# Designing a minibinder for an archaeal cyclophilin-like protein

The target is an archaeal cyclophilin TM1367-like domain-containing protein, possibly one domain of it. The binder has 65 residues.

Target sequence: MTKKISILVNDFEIEATLLEDKCPQTCAKIWESLPLKGKAKIYKEEIYFDIPIEIEPENAIPNTEQGDISYWPEGPAFCIFFGDSQPVSPVNTFGKIEEGIEKLQQVEQGDKVTVRKSPSGQEL

Starting binder: RLEELAKRFSKKLSKRARRVFRLLVRMRRNGEISDEQAEARYEHLLQAFAEEPAIQEMVEAFRAA

Structure prediction before any mutation:
């Protein structure tokens, strides 16, 4: 029942779990729209890319933690936090990375990012 | 600084950029973020909206001052 997504960048892939109890509508909208693709924009320990999905603020928080996956309404953007950097403004934090966060440090501006439904969690 | 400059350029900013600046002003005023944190978020905003002409003008005005 727990939905998982895979984030593919360069030659590595990391997995995140959707936080459907915190952001049910954001999770549903993102899930329906996968796969999502974009080019990485980098700000300190945040990777984000623009997505064509309009979602209202949903339990939006102004501060994030390492491993958070968030939707930024004012981009709109898909955001991945892997350090101490914070979003510009409140974000719908709808997912969490469990392992492999350190691999994100190698991502550079313009790298292709693909987000897709994870086989391990969706079909069982 | 950037907050004051953003107020001066407010009419030229897009609705999205203006909304974000207003949110940051509110967060700082309410103590949700420190002054130092607010400055970092303003810098992040300038990067996020860097393609907007008004943001580019605002950055040029900031550097010239």
């Amino acid at each position: 029942m727990t939905k998982k997504i895979s984030i593919l960048v360069n030659d590595f892939e990391i997995e995140a779990t959707l936080l459907e109890d915190k952001c049910p509508q954001t999770c549903a909208k993102i899930w329906e729209s996968l796969p999502l693709k974009g080019k990485a924009k980098i700000y300190k320990e945040e990777i984000y890319f623009d997505i064509p999905i309009e979602i209202e603020p949903e339990n939006a928080i102004p501060n994030t933690e390492q491993g958070d996956i968030s939707y930024w309404p004012e981009g709109p953007a898909f955001c991945i936090f892997f350090g101490d950097s914070q979003p510009v403004s409140p974000v719908n934090t709808f997912g969490k990375i469990e392992e492999g966060i350190e691999k994100l440090q190698q991502v550079e501006q313009g790298d292709k990012v693909t987000v897709r439904k994870s086989p391990s969690g969706q079909e069982l | 600084r950037l907050e004051e400059l953003a107020k001066r350029f407010s009419k030229k900013l897009s609705k999205r950029a203006r909304r974000v600046f207003r949110l940051l002003v509110r967060m700082r005023r309410n103590g949700e973020i420190s002054d130092e944190q607010a400055e970092a978020r303003y810098e992040h905003l300038l990067q996020a909206f860097a393609e907007e002409p008004a943001i580019q003008e605002m950055v040029e005005a900031f550097r010239a001052a």

All structures and binding changes here are computed, and none is confirmed by measurement. Target residues are always labelled as such; the rest are the binder's.

The starting design docks through helices 2 and 3. On helix 2, R16 and R19 form salt bridges with target E54 and E74 respectively, while V20, L24 and M27 rest on target loops. On helix 3, R41 hydrogen-bonds to target N63 and the backbone of target P62 and P87. H44 lies against target Y43, P87 and V88, hydrogen-bonding to target E46 and the target Q86 backbone. A48 and F49 lean on target W72.

Each variant is compared with the baseline, the best design so far.

## 1. L45G/Q47H

The model says L45G/Q47H leaves binding about the same, so the baseline stays. G45 gives up most contact with target V88. H47 keeps the hydrogen bond to the target I42 backbone and adds one to target Y48, while A40 loses its bond to target Y43. Gains and losses may cancel.

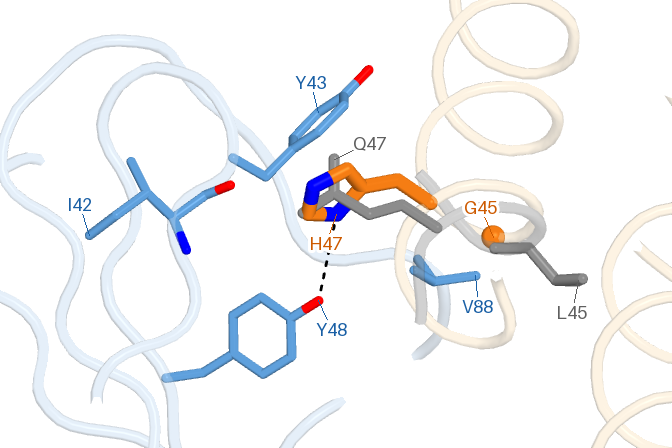
Q47H and L45G, old side chains gray and new orange, with target I42, Y43, Y48 and V88 in blue. Dashes in these pictures mark polar contacts in a single prediction; the text goes by what most predictions agree on, which may be fewer bonds.

## 2. Q37E/L45G/F49Y

Q37E/L45G/F49Y is predicted to benefit binding and becomes the baseline. Y49 still rests on target W72, and its added hydroxyl can reach the target E74 backbone. That new hydrogen bond is a plausible contributor, since E37 and G45 only graze the target, but no edit is tested alone.

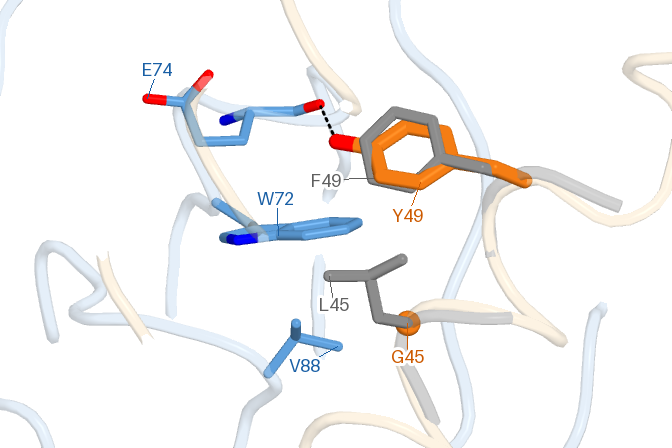
F49Y and L45G with target W72, E74 and V88.

## 3. E37S/R41L/H44I/A48F

Think of E37S/R41L/H44I/A48F as a large predicted downgrade to binding. It is dropped, with no reliable placement found. Leucine and isoleucine cannot make the side-chain hydrogen bonds of R41 and H44, and F48 may crowd target W72.

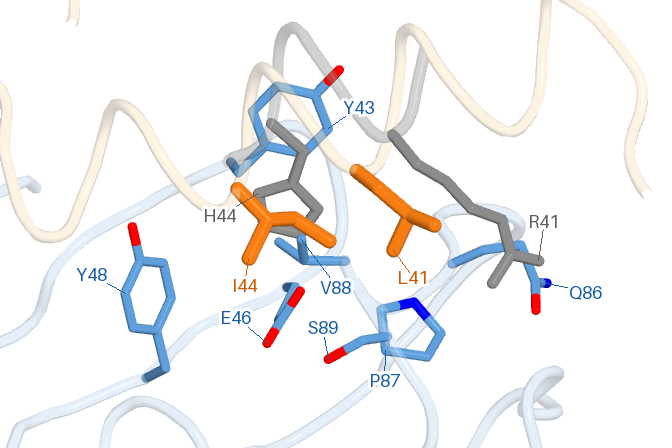
H44I and R41L, laid onto the baseline pose, with target Y43, E46 and P87.

## 4. R16D/V20Y

Status of R16D/V20Y: predicted affinity falls sharply, and the variant is discarded. Its docking is uncertain, but D16 would bring a negative charge toward target E54 and E74, and tyrosine may be too large where V20 meets target E74.

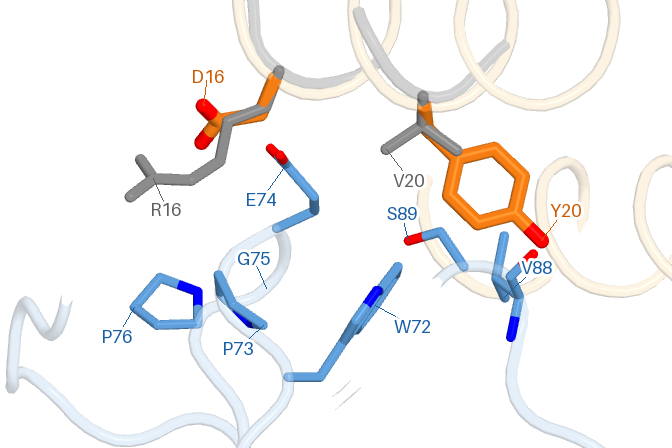
V20Y and R16D, laid onto the baseline pose, with target W72, P73 and E74.

## 5. L23E/E37F/Q47F

Expected effect of L23E/E37F/Q47F on affinity: detrimental, so the baseline holds. No trustworthy pose emerges. Phenylalanine cannot reproduce the Q47 hydrogen bond to target I42, and E23 may put a charge awkwardly near target P90.

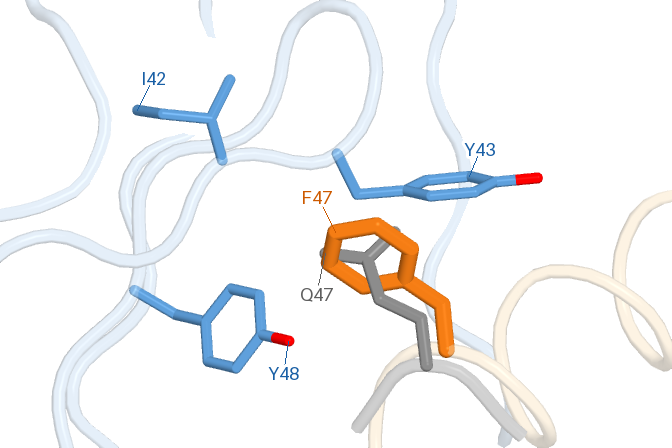
Q47F with target I42, Y43 and Y48.

## 6. S10D/A40E

The model says S10D/A40E strengthens the interface, and both edits carry forward. Where A40 only brushes target Y43, E40 lies against it, makes a backbone hydrogen bond to it and forms a salt bridge with target K44. These gains may outweigh the lost bond between R41 and target N63. D10 makes no lasting contact.

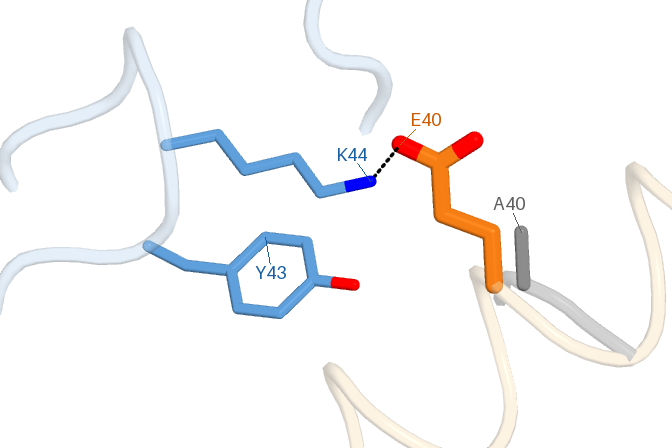
A40E with target Y43 and K44.

## 7. I33L/Q47D/A61E/F62A

I33L/Q47D/A61E/F62A is expected to help binding and becomes the baseline. The contacts do not explain why. The shorter D47 stays against target Y43 but loses hydrogen bonds to target I42 and Y48, E40 loses its backbone bond, and the other edited positions lie off the interface.

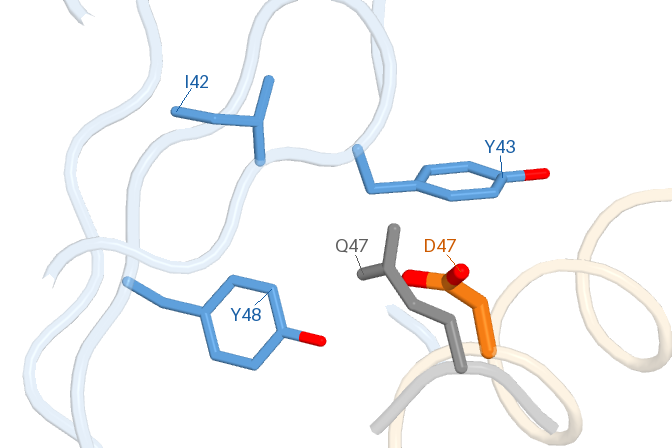
Q47D with target I42, Y43 and Y48.

## 8. R19M/A48I

Think of R19M/A48I as a steep downgrade in modelled binding; it is not kept. I48 adds contact with target V88, but uncharged M19 merely rests on target E74, without a salt bridge. R16 also loses its bridge to target E54. The extra packing apparently cannot replace this charge pairing.

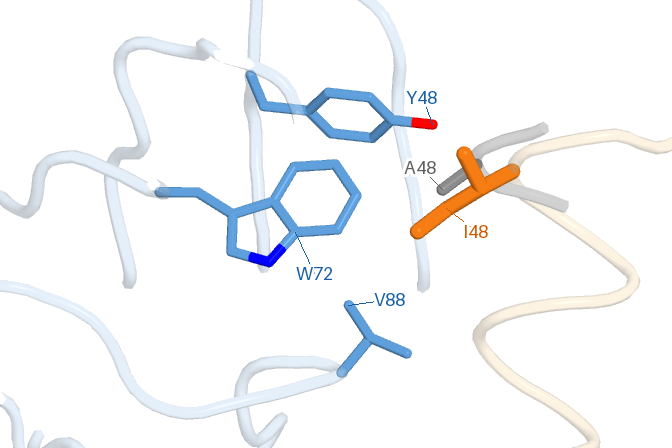
A48I with target Y48, W72 and V88.

## 9. V20T/V25A

Status of V20T/V25A: predicted affinity improves greatly, giving a new baseline. T20 sits more lightly on target E74 than valine does, while R19 gains packing there and A48 gains it on target Y48. A small polar residue may suit this acidic neighborhood, although A25, outside the interface, could contribute indirectly.

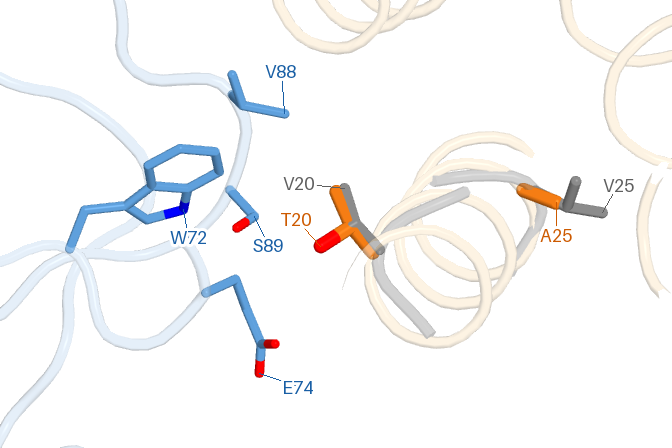
V20T and V25A with target W72, E74, V88 and S89.

## 10. R41Y/H44L

Expected effect of R41Y/H44L on affinity: strongly detrimental, and the edits are dropped. The binder cannot be placed reliably. Both edits replace residues that hydrogen-bond to the backbone around target Q86 and P87, which may remove an anchor.

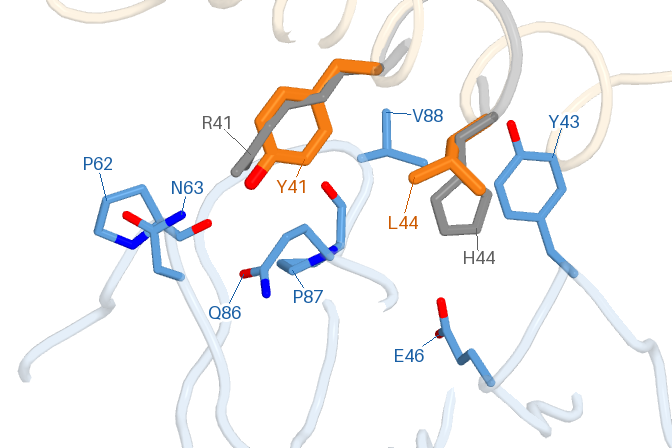
R41Y and H44L, laid onto the baseline pose, with target E46, P62, Q86 and P87.

## 11. H44K/G45L

The model says H44K/G45L greatly weakens the interface, so the baseline stands. Locally the contacts look reasonable: the binder's K44 forms a salt bridge with target E46, and L45 meets target V88. However, R19 loses its bridge to target E74 and A48 leaves target Y48, suggesting that the longer side chains shift the binder.

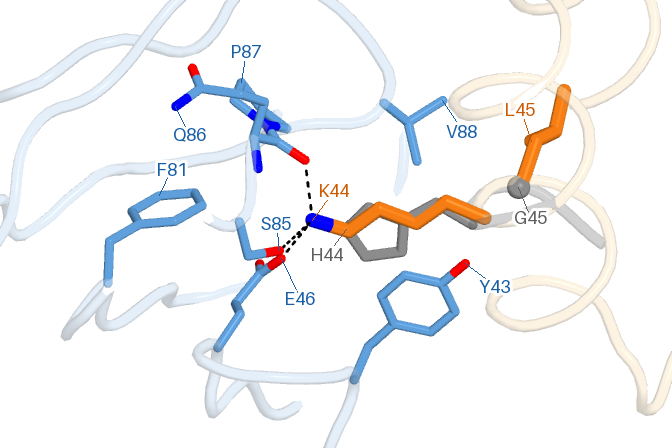
H44K and G45L with target E46, S85, Q86 and V88.

## 12. M27F/H44N

M27F/H44N is predicted to harm binding severely and is set aside. No dependable pose results. Asparagine is polar but may lack the reach and flat surface of histidine, while F27 adds bulk where methionine only skims target P62 and P90.

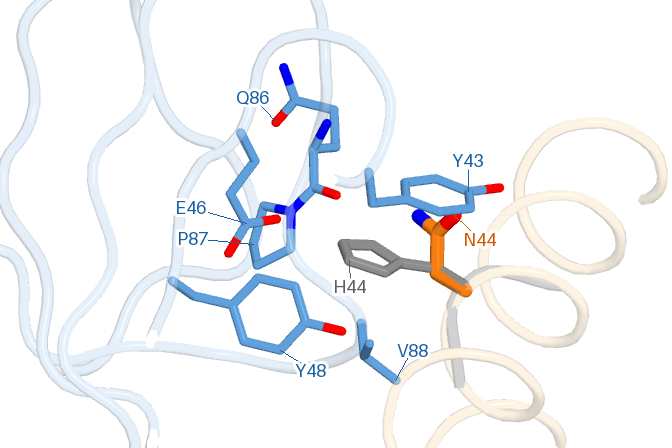
H44N, laid onto the baseline pose, with target Y43, E46 and Q86.

## 13. H44L/D47I

Think of H44L/D47I as a major predicted downgrade, which leaves the baseline in place. L44 preserves the packing on target Y43, P87 and V88 but loses the hydrogen bonds to target E46 and Q86. I47, like aspartate, rests on target Y43. This suggests that packing alone is insufficient at position 44.

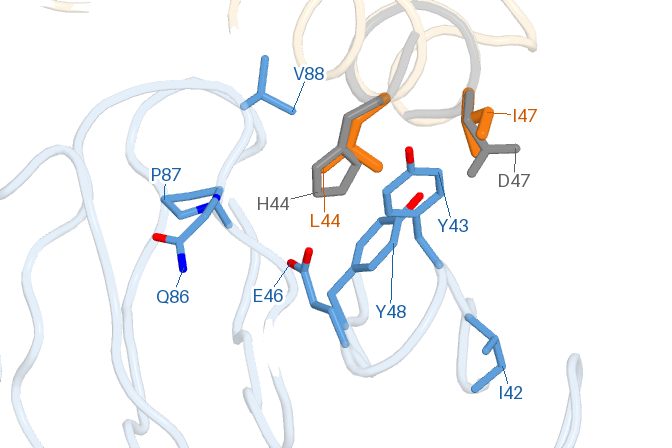
H44L and D47I with target Y43, E46, Q86 and V88.

## 14. D10E/I55V/E60R

Status of D10E/I55V/E60R: predicted affinity is about unchanged, and the edits are not adopted. These positions on helices 1 and 4 have no stable target contact before or after. E40 gains a hydrogen bond to target Y43, without evident benefit.

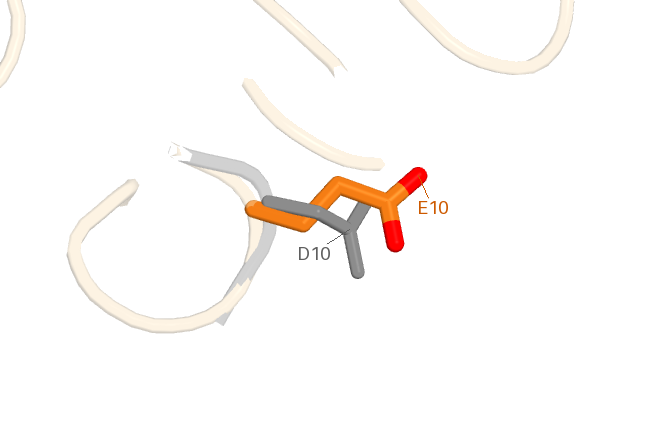
D10E, with no target residue close enough to draw.

## 15. R16G/E40D

Expected effect of R16G/E40D on affinity: heavily detrimental, so neither is kept. G16 loses the salt bridge to target E54 and the hydrogen bond to the target P73 backbone, and may loosen its helix. D40 keeps its charge but no longer pairs with target K44, probably because it is shorter.

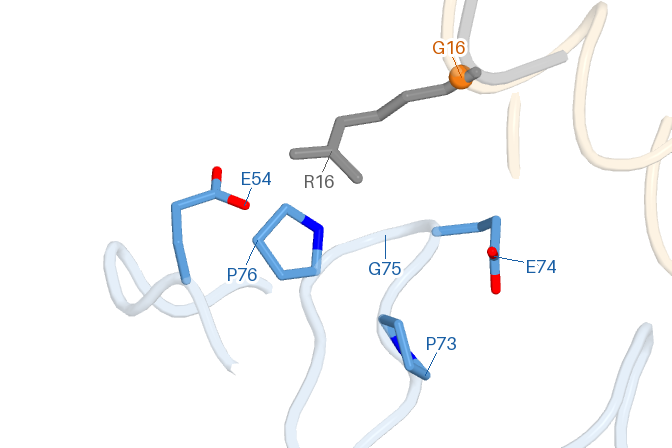
R16G with target E54, P73 and E74.

## 16. R19Y/R41W

The model says R19Y/R41W weakens the interface drastically, and it is discarded. The bound arrangement is unresolved. Tyrosine cannot form a salt bridge with target E74, and rigid tryptophan is unlikely to match arginine's bonds to the target P62 and P87 backbone.

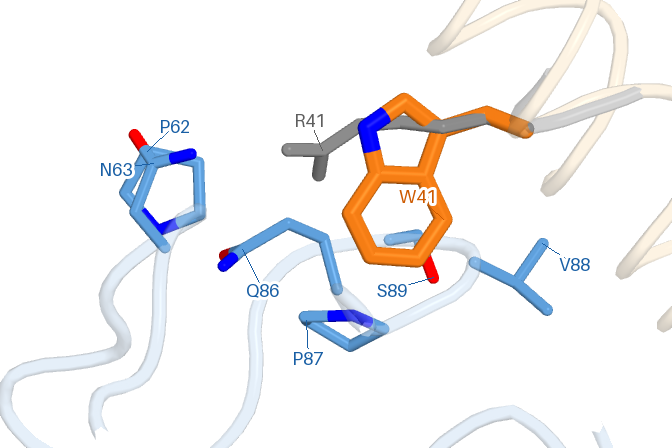
R41W, laid onto the baseline pose, with target P62, N63 and P87.

## 17. R16Q/T20Q/M27I/E40I

R16Q/T20Q/M27I/E40I is expected to be very damaging to binding and is dropped. It yields no convincing pose. The charged partners of target E54 and K44 both disappear, and position 20 grows beside target E74, but these effects cannot be separated.

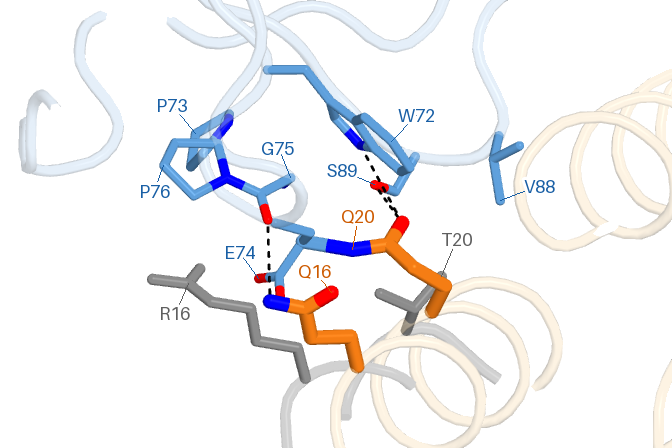
T20Q and R16Q with target P73, E74 and V88.

## 18. R16Q/L23Y/E43K

Think of R16Q/L23Y/E43K as roughly neutral for predicted binding; the baseline stays. Q16 loses arginine's links to target E54 and P73. Meanwhile, Y23 extends its packing from target P90 to target S89, and the binder's K43 settles on target Y43. R16 thus seems replaceable, perhaps when other contacts compensate.

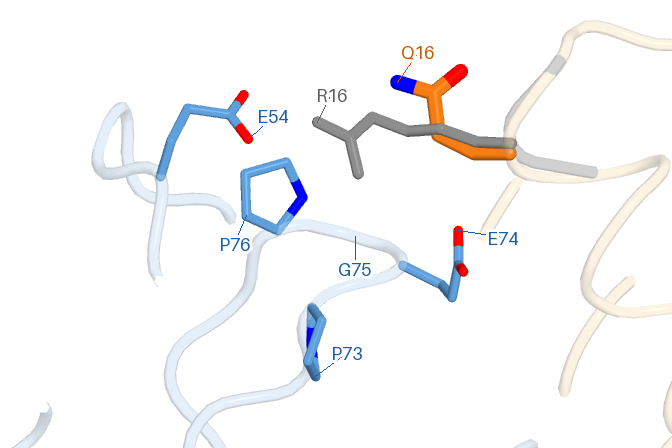
R16Q with target E54, P73, E74 and G75.

## 19. G45A/Y49F

Status of G45A/Y49F: computed affinity diminishes, and the edits are not kept. A45 gains packing on target V88. F49 stays on target W72 but loses the hydrogen bond to the target E74 backbone, and R16 loses its salt bridge. As in variant 2, the hydroxyl appears useful, though position 45 changes too.

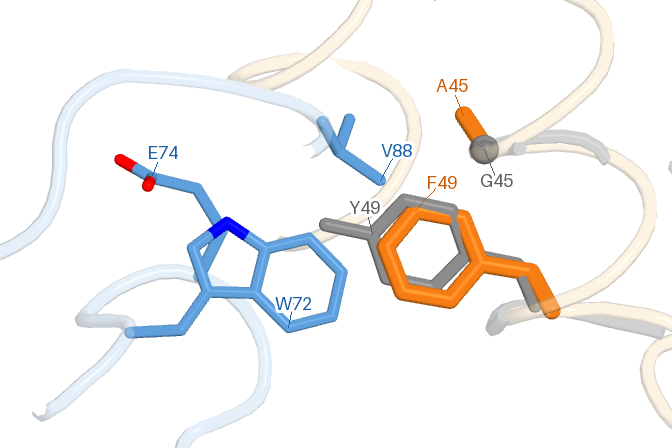
Y49F and G45A with target W72, E74 and V88.

## The final design

The best design is variant 9, predicted to bind far better than the start, with a confidently modelled interface. It carries S10D/V20T/V25A/I33L/Q37E/A40E/L45G/Q47D/F49Y/A61E/F62A.

Final binder: RLEELAKRFDKKLSKRARRTFRLLARMRRNGELSDEEAEERYEHGLDAYAEEPAIQEMVEEARAA

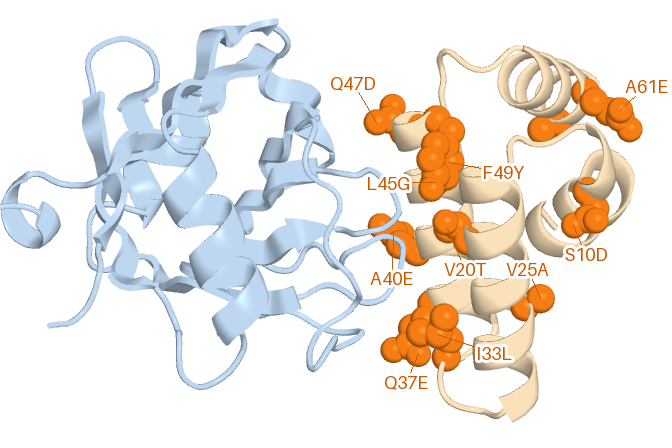
The final complex, target pale blue and binder pale orange, with side chains that differ from the start as orange spheres.

## What this target wants

Because edits always come in groups, preferences at single positions are inferences.

On helix 3, the predictions favor side chains that both pack and hydrogen-bond: arginine at 41 for the target P62 and P87 backbone, histidine at 44 for target Y43, E46 and Q86, and tyrosine at 49 for target W72 and E74.

Around them, the predictions favor long, complementary charges: arginine at 19 for target E74, glutamate at 40 for target K44 and, less strictly, arginine at 16 for target E54. L23 and L24 supply nonpolar contact with target P90 and V88. Small residues suit positions 20, 45 and 48, while 47 accepts several polar ones.

The predictions argue against replacing R41 or H44, removing the charge at 19, shortening E40, or adding bulk at 20 and 48. Above all, they disfavor trading this polar network for hydrophobic packing alone.